The starting design was a nanobody set against a bacterial DUF4242 domain-containing protein.

Target sequence: MARVIVERAFDQPASFADIQAREDQFAWCLEQHRVKFIRSYFSKDRRRMICEYEAPDAETVREVQRTASMPFERIWTAEAFEWE

Starting nanobody: EVQLVESGGGLVQPGGSLRLSCAASGRTSGIVNNGWFRQAPGKGRELVASITVSTDTLYYPDSVEGRFTISRDNAKRMVYLQMNSLRAEDTAVYYCAAVLRDAYGQYDFYWGQGTQVTVSS

The predicted pose of the binder on its target:
Amino acid sequence: MARVIVERAFDQPASFADIQAREDQFAWCLEQHRVKFIRSYFSKDRRRMICEYEAPDAETVREVQRTASMPFERIWTAEAFEWE
Amino acid sequence: EVQLVESGGGLVQPGGSLRLSCAASGRTSGIVNNGWFRQAPGKGRELVASITVSTDTLYYPDSVEGRFTISRDNAKRMVYLQMNSLRAEDTAVYYCAAVLRDAYGQYDFYWGQGTQVTVSS
């Protein structure tokens, strides 16, 4: 399992509720591909979003995003560091 | 913390109809998606119907579209699957499923024990 980052950009301000409802619709797809939502950061102007997942790899997350027709700019694997 | 119990399975002739019921108990107010899955012998589990609670958006795969209908009765904590024009290929164990979203946006998935549907002459 890896930490995967999805970067999203929206041409117009987006609604978090609408994005969440889309993810709810495809929750079974997430489960079937072993993709787990961790957290999101949504810009104050609602035009940029960073989503964090745990998943087998970035390609798996990309496949799920395409299946759900979720917009993304970049998807990449990350390593999490915490300050001690 | 959600329990799901299916009922209504049985033996039916091709072309017949059957209605499956799923009773939910526990913390059901957090359910965001309800689904029905099936698993035939030697095959993987297949989604055959789902409903997204916030939007009432329905999904059916091509194999059952037009023949199966999912519905909810929130007051009774029931989810139903109406199956019409049944075919031998619909023979499977049918599972009720629910998705809860927690306060952090993470999903928890719950499954019933399954009910057998057999379509045979």
């Amino acid at each position: 399992m890896a930490r995967v980052i999805v970067e999203r950009a929206f041409d117009q301000p987006a609604s978090f509720a609408d994005i969440q409802a889309r993810e709810d619709q495809f929750a079974w797809c997430l489960e079937q591909h072993r993709v787990k939502f961790i957290r999101s950061y949504f810009s104050k102007d609602r035009r940029r979003m960073i989503c964090e997942y745990e998943a087998p790899d970035a390609e798996t997350v990309r496949e799920v995003q395409r299946t759900a027709s979720m917009p993304f700019e970049r998807i990449w694997t990350a390593e999490a560091f915490e300050w001690e | 913390e959600v329990q799901l119990v299916e009922s209504g399975g049985g033996l039916v002739q091709p072309g017949g109809s059957l209605r499956l019921s799923c009773a939910a108990s526990g913390r059901t107010s957090g359910i965001v998606n309800n689904g029905w899955f099936r698993q035939a012998p030697g095959k993987g589990r297949e989604l055959v119907a789902s409903i997204t609670v916030s939007t009432d958006t329905l999904y059916y795969p091509d194999s059952v579209e037009g023949r199966f209908t999912i519905s909810r009765d929130n007051a009774k904590r029931m989810v139903y699957l109406q199956m019409n024009s049944l075919r031998a290929e619909d023979t499977a164990v049918y599972y009720c499923a629910a998705v809860l979203r927690d306060a952090y946006g993470q999903y928890d998935f719950y499954w019933g024990q399954g009910t057998q549907v057999t379509v045979s002459s």

Residues are numbered sequentially along each chain, not by an antibody scheme. All structures and outcomes here were computed, and none was checked by experiment.

The nanobody sat on a helical stretch of the target. It surrounded the target's Trp28 with Asn33 from CDR1, Ala97, Val99 and Phe109 from CDR3, and framework residues Phe37, Leu47 and Trp111. Nearby, the target's Asp24 formed a salt bridge with Arg101 and hydrogen bonds with Asn33 and Tyr107. This was the initial working design.

The first design changed alanine 97 to arginine, valine 99 to isoleucine and glycine 105 to alanine. Ala97 had touched the target's Trp28, Val99 its Ala27 and Trp28, and Gly105 had grazed its Phe37. The result was a large predicted loss. No reliable binding pose emerged, possibly because larger side chains crowded Trp28.

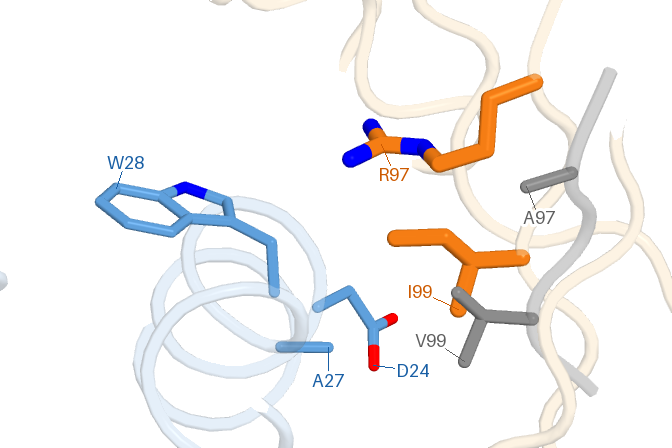
Valine 99 to isoleucine and alanine 97 to arginine near the target's Asp24, Ala27 and Trp28, with old side chains gray, new ones orange and target residues blue. Throughout, dashed lines are the polar contacts of just the one model drawn; a bond that most other predictions lack is treated as absent in the text.

Next, tyrosine 107 was changed to leucine. The tyrosine had hydrogen-bonded to the target's Glu23 and Asp24 and rested against both, as well as Ala27 and Leu30. Predicted binding was essentially unchanged. Leucine touched only Glu23 and Ala27, while the binder's Arg101 lost a hydrogen bond to Gln20 and gained a salt bridge with Glu23, which may have compensated. Tyrosine stayed.

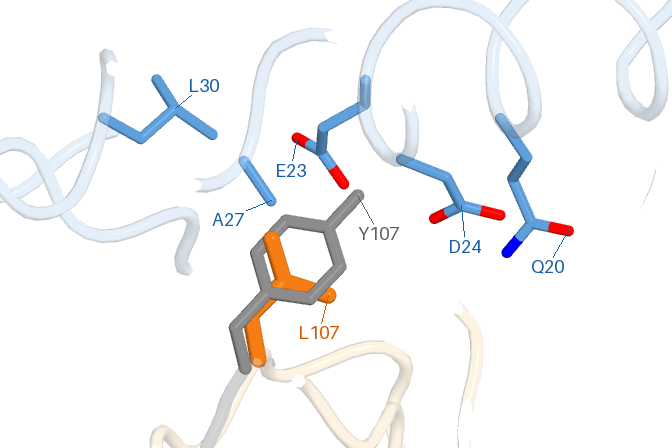
Tyrosine 107 to leucine, with the target's Gln20, Glu23, Asp24, Ala27 and Leu30.

Phenylalanine 109, which lay against the target's Ala27, Trp28 and Glu31, was changed to tyrosine. This was predicted to improve binding and became the working design. The ring kept its contacts and added a hydrogen bond to the Ala27 backbone, probably through the new hydroxyl.

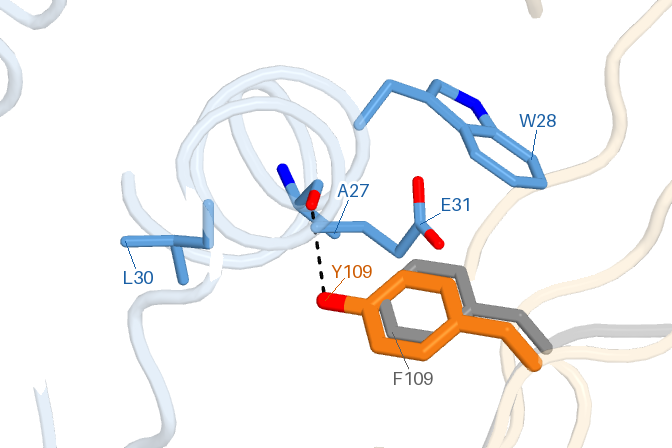
Phenylalanine 109 to tyrosine, with the target's Ala27, Trp28, Leu30 and Glu31.

Tyrosine 107 to leucine was tried again on this background, where the tyrosine still bonded to the target's Glu23 and Asp24. The design scored about level and was not adopted. Arg101 again paired with Glu23, perhaps offsetting the tyrosine's lost bonds.

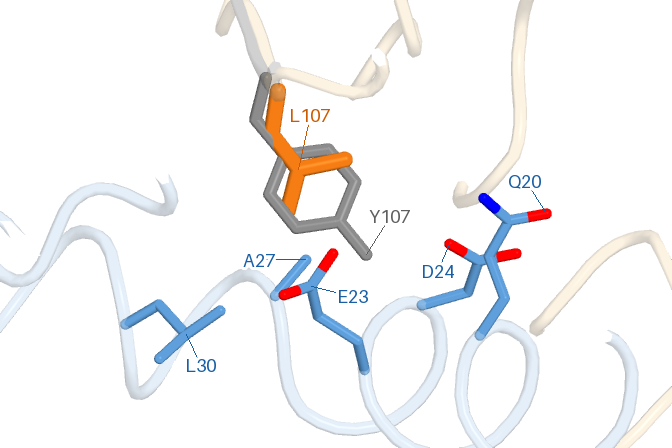
Tyrosine 107 to leucine, shown among the target's Gln20, Glu23, Asp24, Ala27 and Leu30.

In CDR2, threonine 57, which touched the target's Gln25, was changed to lysine. The prediction hardly moved, and threonine was retained. Lysine made the same contact, with no apparent partner for its charge.

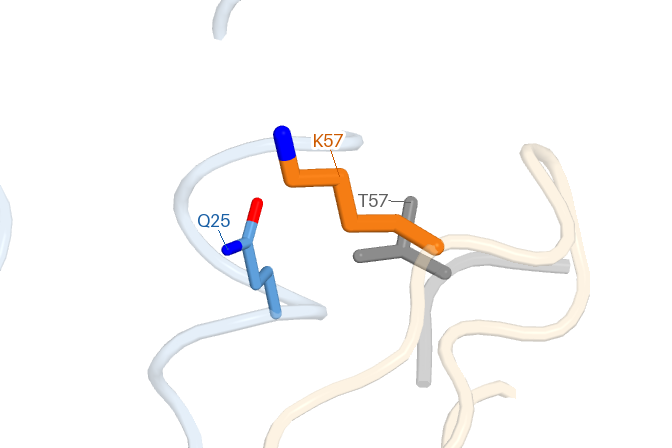
Threonine 57 to lysine beside the target's Gln25.

Another design combined glycine 35 to serine, serine 54 to glycine and tyrosine 107 to phenylalanine. Gly35 had brushed the target's Trp28, and Ser54 its Ala21 and Asp24, while Tyr107 bonded to Glu23 and Asp24. It was far inferior by the score. Phenylalanine kept the packing without the hydrogen bonds, and positions 35 and 54 made no lasting contact. The binder's Asn33 also lost hold of Trp28, a plausible cause given that losing the tyrosine's bonds had been tolerated before.

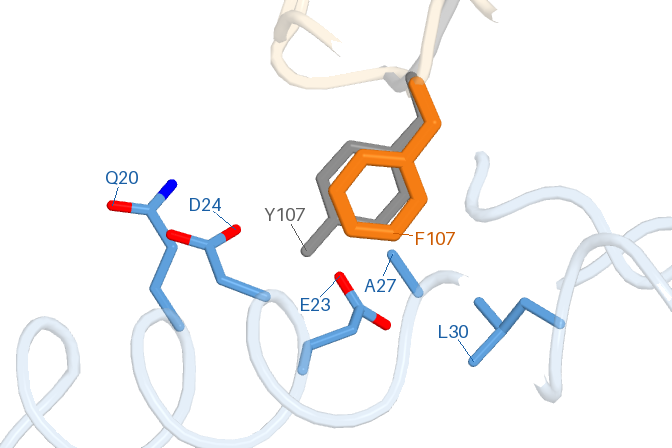
Tyrosine 107 to phenylalanine, with the target's Gln20, Glu23, Asp24, Ala27 and Leu30.

Valine 99 to proline, arginine 101 to leucine and tyrosine 104 to tryptophan were tested together. Val99 had contacted the target's Ala27 and Trp28, Arg101 its Gln20 and Asp24, and Tyr104, faintly, its Phe37 and Ile38. Binding was predicted to be severely impaired. The complex could not be modelled with confidence; removing the salt bridge or constraining the loop with proline could each have contributed.

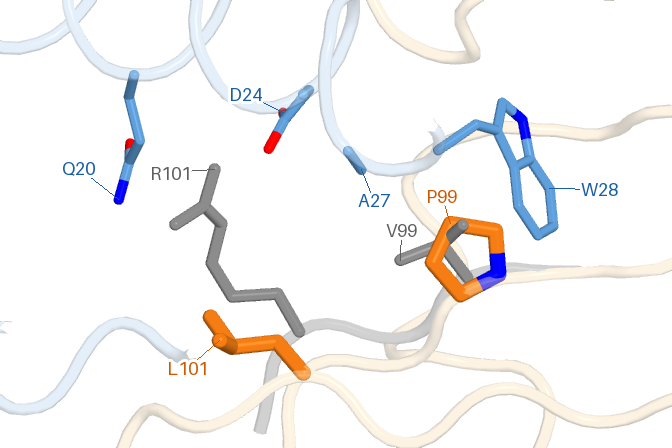
Arginine 101 to leucine and valine 99 to proline, overlaid on the earlier design's pose, with the target's Gln20, Asp24, Ala27 and Trp28.

Asparagine 33 was then changed to glutamine. It had hydrogen-bonded to the target's Asp24 backbone and to Trp28, against which it also packed. A large predicted loss followed. Glutamine still bonded to Trp28 but no longer packed on it, and its backbone partner became Gln25; the binder's Thr52 also left Asp24. One extra methylene apparently put the amide out of register.

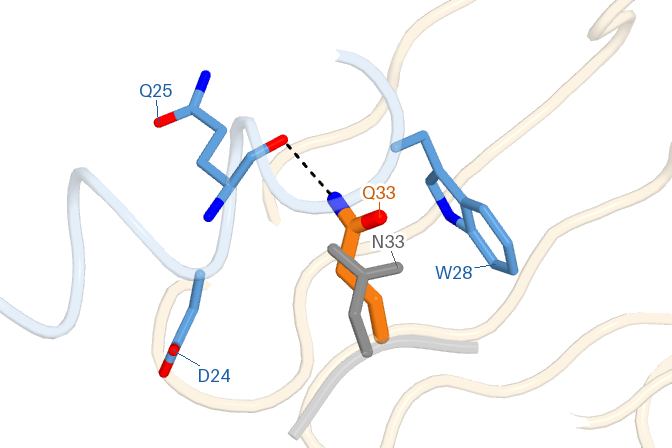
Asparagine 33 to glutamine, with the target's Asp24, Gln25 and Trp28.

Three adjacent CDR3 positions were changed at once: glycine 105 to histidine, glutamine 106 to arginine and tyrosine 107 to leucine. Gly105 had grazed the target's Phe37, Gln106 had touched that residue and bonded to the Ile38 backbone, and Tyr107 had engaged Glu23, Asp24, Ala27 and Leu30. The combination was superior by the score and became the working design. His105 reached the target's Phe16 and hydrogen-bonded to Gln20. Arg106 kept the glutamine's contacts and added packing on Ile38, despite lying near the target's like-charged Arg39. Leu107 touched Glu23 and Ala27, and Arg101 again paired with Glu23. Since leucine alone had been neutral, the broader contact at 105 and 106 probably mattered more.

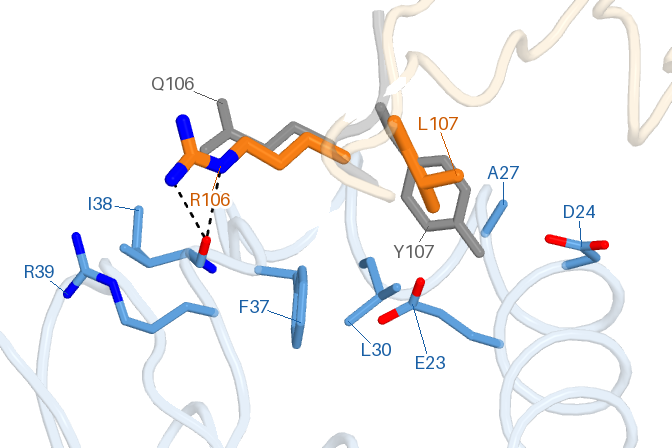
Tyrosine 107 to leucine and glutamine 106 to arginine, with the target's Glu23, Asp24, Ala27, Leu30, Phe37, Ile38 and Arg39.

Serine 50 to valine, alanine 97 to tyrosine and arginine 106 to tryptophan came next. Ser50 had lightly touched the target's Trp28, Ala97 had packed against it, and Arg106 had lain along the target's Phe37 and Ile38. The predicted loss was large, and no dependable pose was found. As with arginine earlier, a bulky residue at 97 may have left Trp28 no room, although that change was never isolated.

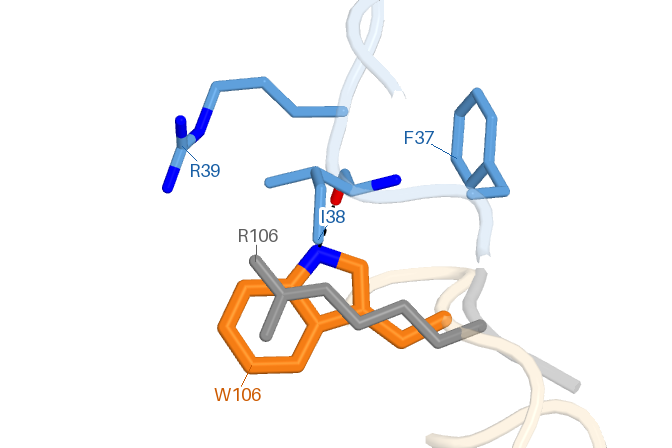
Arginine 106 to tryptophan, with the target's Phe37, Ile38 and Arg39.

A further design changed glycine 30 to serine, valine 32 to arginine and valine 99 to alanine. Gly30 had no persistent contact, Val32 touched the target's Asp24, and Val99 its Ala27 and Trp28. The outcome was a predicted gain, and all three were carried forward. Ser30 remained uninvolved, Arg32 rested on Asp24, and Ala99 touched only Trp28. The binder's Leu107 gave up Glu23 and formed a backbone hydrogen bond with the target's Lys36, which also gained a salt bridge from Asp108; Arg101 lost a bond to the Gln20 backbone. The smaller residue at 99 may have let CDR3 settle toward Lys36.

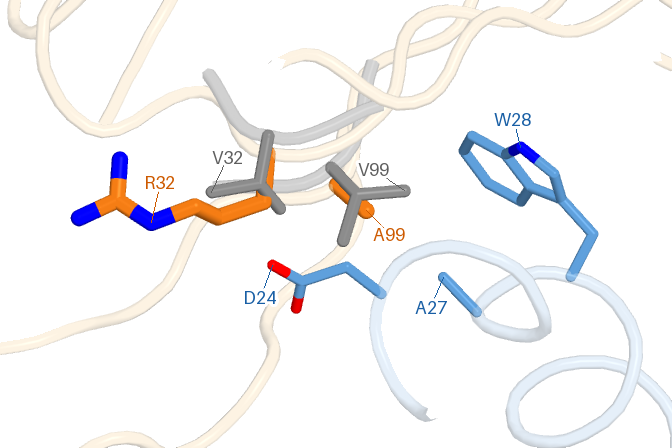
Valine 99 to alanine and valine 32 to arginine, with the target's Asp24, Ala27 and Trp28.

Tyrosine 109, bonded to the target's Ala27 backbone and touching Ala27, Trp28 and Glu31, was changed to methionine. This was predicted to impair binding. Methionine touched the same three residues without the hydrogen bond, which, like the comparison with phenylalanine, suggested that the hydroxyl mattered.

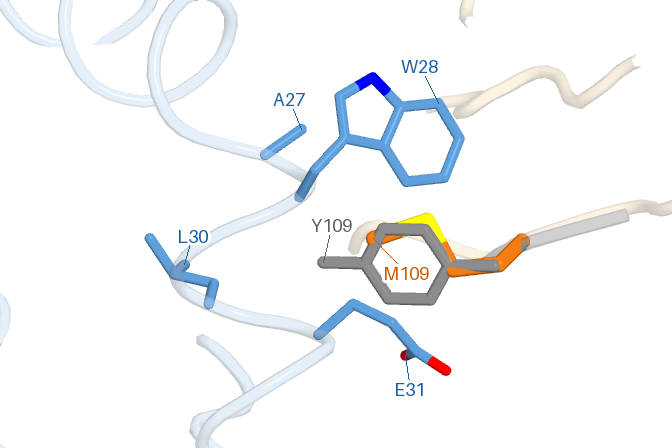
Tyrosine 109 to methionine, with the target's Ala27, Trp28, Leu30 and Glu31.

Glycine 35 to isoleucine, tyrosine 104 to threonine and tyrosine 109 to lysine were combined. Gly35 had skimmed the target's Trp28 and Tyr104 its Phe37 and Ile38, while Tyr109 bonded to Ala27. The design scored far below the working design and had no trustworthy pose. Losing the tyrosine at 109 probably contributed, and isoleucine may have crowded Trp28.

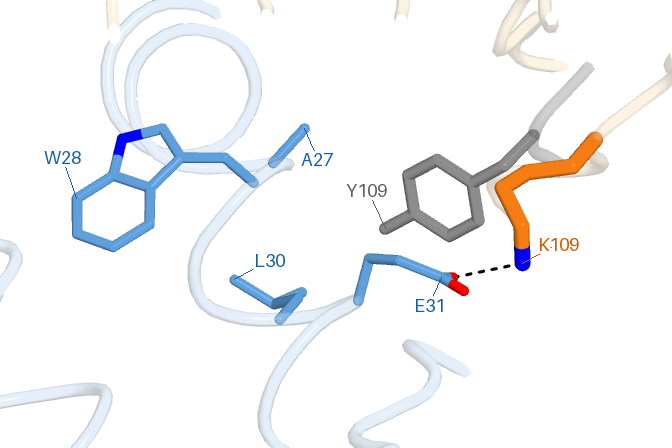
Tyrosine 109 to lysine, with the target's Ala27, Trp28, Leu30 and Glu31.

Arginine 32, resting on the target's Asp24, was changed to threonine. The result was inferior by the score. Threonine also touched Asp24, so the contacts did not explain the difference. Arginine's positive charge may suit this acidic patch even without a salt bridge.

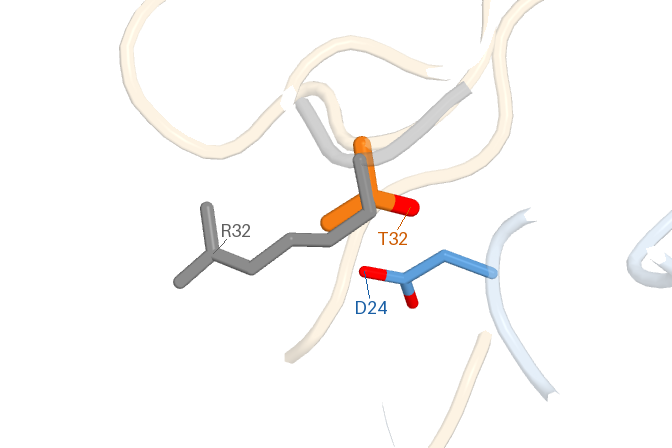
Arginine 32 to threonine beside the target's Asp24.

Glycine 35 to glutamate was joined with threonine 52 to arginine and alanine 99 to proline. Gly35 had grazed the target's Trp28, Thr52 had packed on Asp24 and Gln25, and Ala99 on Trp28. Predicted binding fell sharply. Glu35 and Arg52 made only marginal contact, and Pro99 touched Ala27 instead of Trp28. New contacts formed elsewhere, but the binder's Asn33 lost Trp28, as it had with serine at 35, suggesting that a side chain there disturbs the fit.

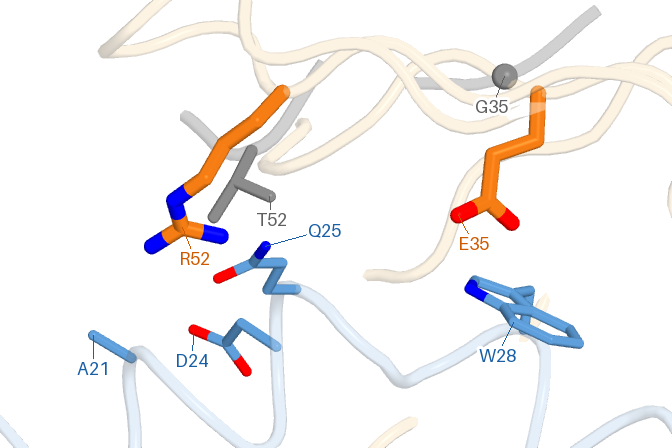
Threonine 52 to arginine and glycine 35 to glutamate, with the target's Ala21, Asp24, Gln25 and Trp28.

Asparagine 33 to leucine was combined with serine 50 to aspartate and tyrosine 104 to asparagine. Asn33 had bonded to the target's Asp24 and Trp28, while Ser50 brushed Trp28 and Tyr104 the target's Phe37 and Ile38. This gave a large predicted loss, with no credible pose. Leucine's side chain cannot form hydrogen bonds, a likely factor, though the other changes may share responsibility.

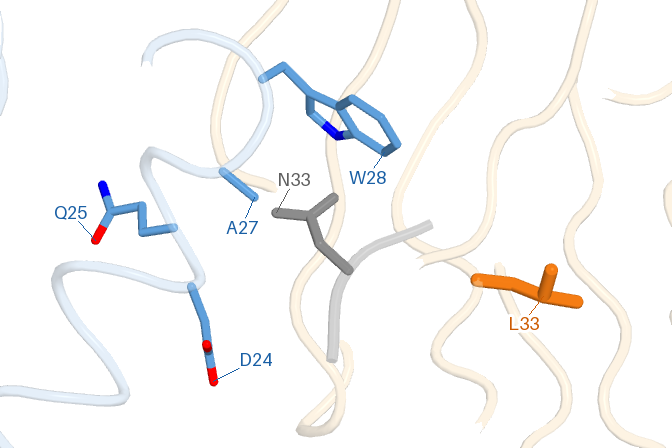
Asparagine 33 to leucine, overlaid on the earlier design's pose, with the target's Asp24, Gln25, Ala27 and Trp28.

The best design overall carried Ser30, Arg32, Ala99, His105, Arg106, Leu107 and Tyr109. It was far superior to the start by the score, and its interface was predicted with confidence.

Final nanobody: EVQLVESGGGLVQPGGSLRLSCAASGRTSSIRNNGWFRQAPGKGRELVASITVSTDTLYYPDSVEGRFTISRDNAKRMVYLQMNSLRAEDTAVYYCAAALRDAYHRLDYYWGQGTQVTVSS

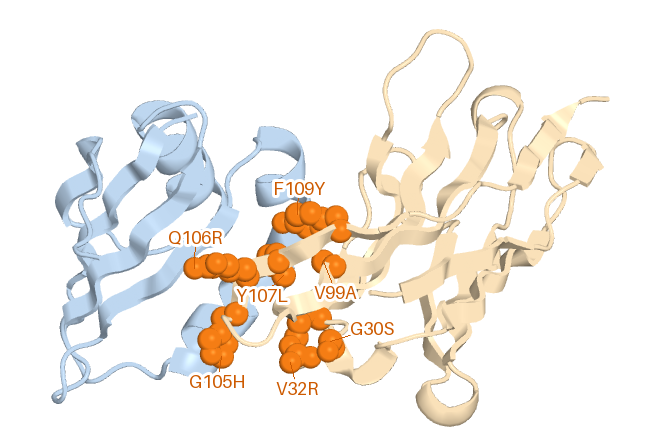
The final complex, with the target pale blue, the binder pale orange and side chains that differ from the start as orange spheres.

The predictions favor a binder that closely encloses the target's Trp28, using Asn33 for precisely placed hydrogen bonds, small residues at 35, 97 and 99, and the framework's Phe37, Leu47 and Trp111. They favor tyrosine at 109, bonded to the target's Ala27 backbone, and arginines at 32 and 101 facing the acidic patch of Glu23 and Asp24. The best design also extended CDR3's reach, with His105 meeting the target's Phe16 and Gln20, Arg106 its Phe37 and Ile38, and Leu107 and Asp108 its Lys36. Position 57 tolerated lysine, and 107 accepted tyrosine or leucine. The predictions argue against lengthening Asn33 or removing the hydroxyl at 109. With less certainty, because these changes came only in combinations, they also argue against bulk at 35 or 97, proline at 99, and replacing Ser50 or Tyr104.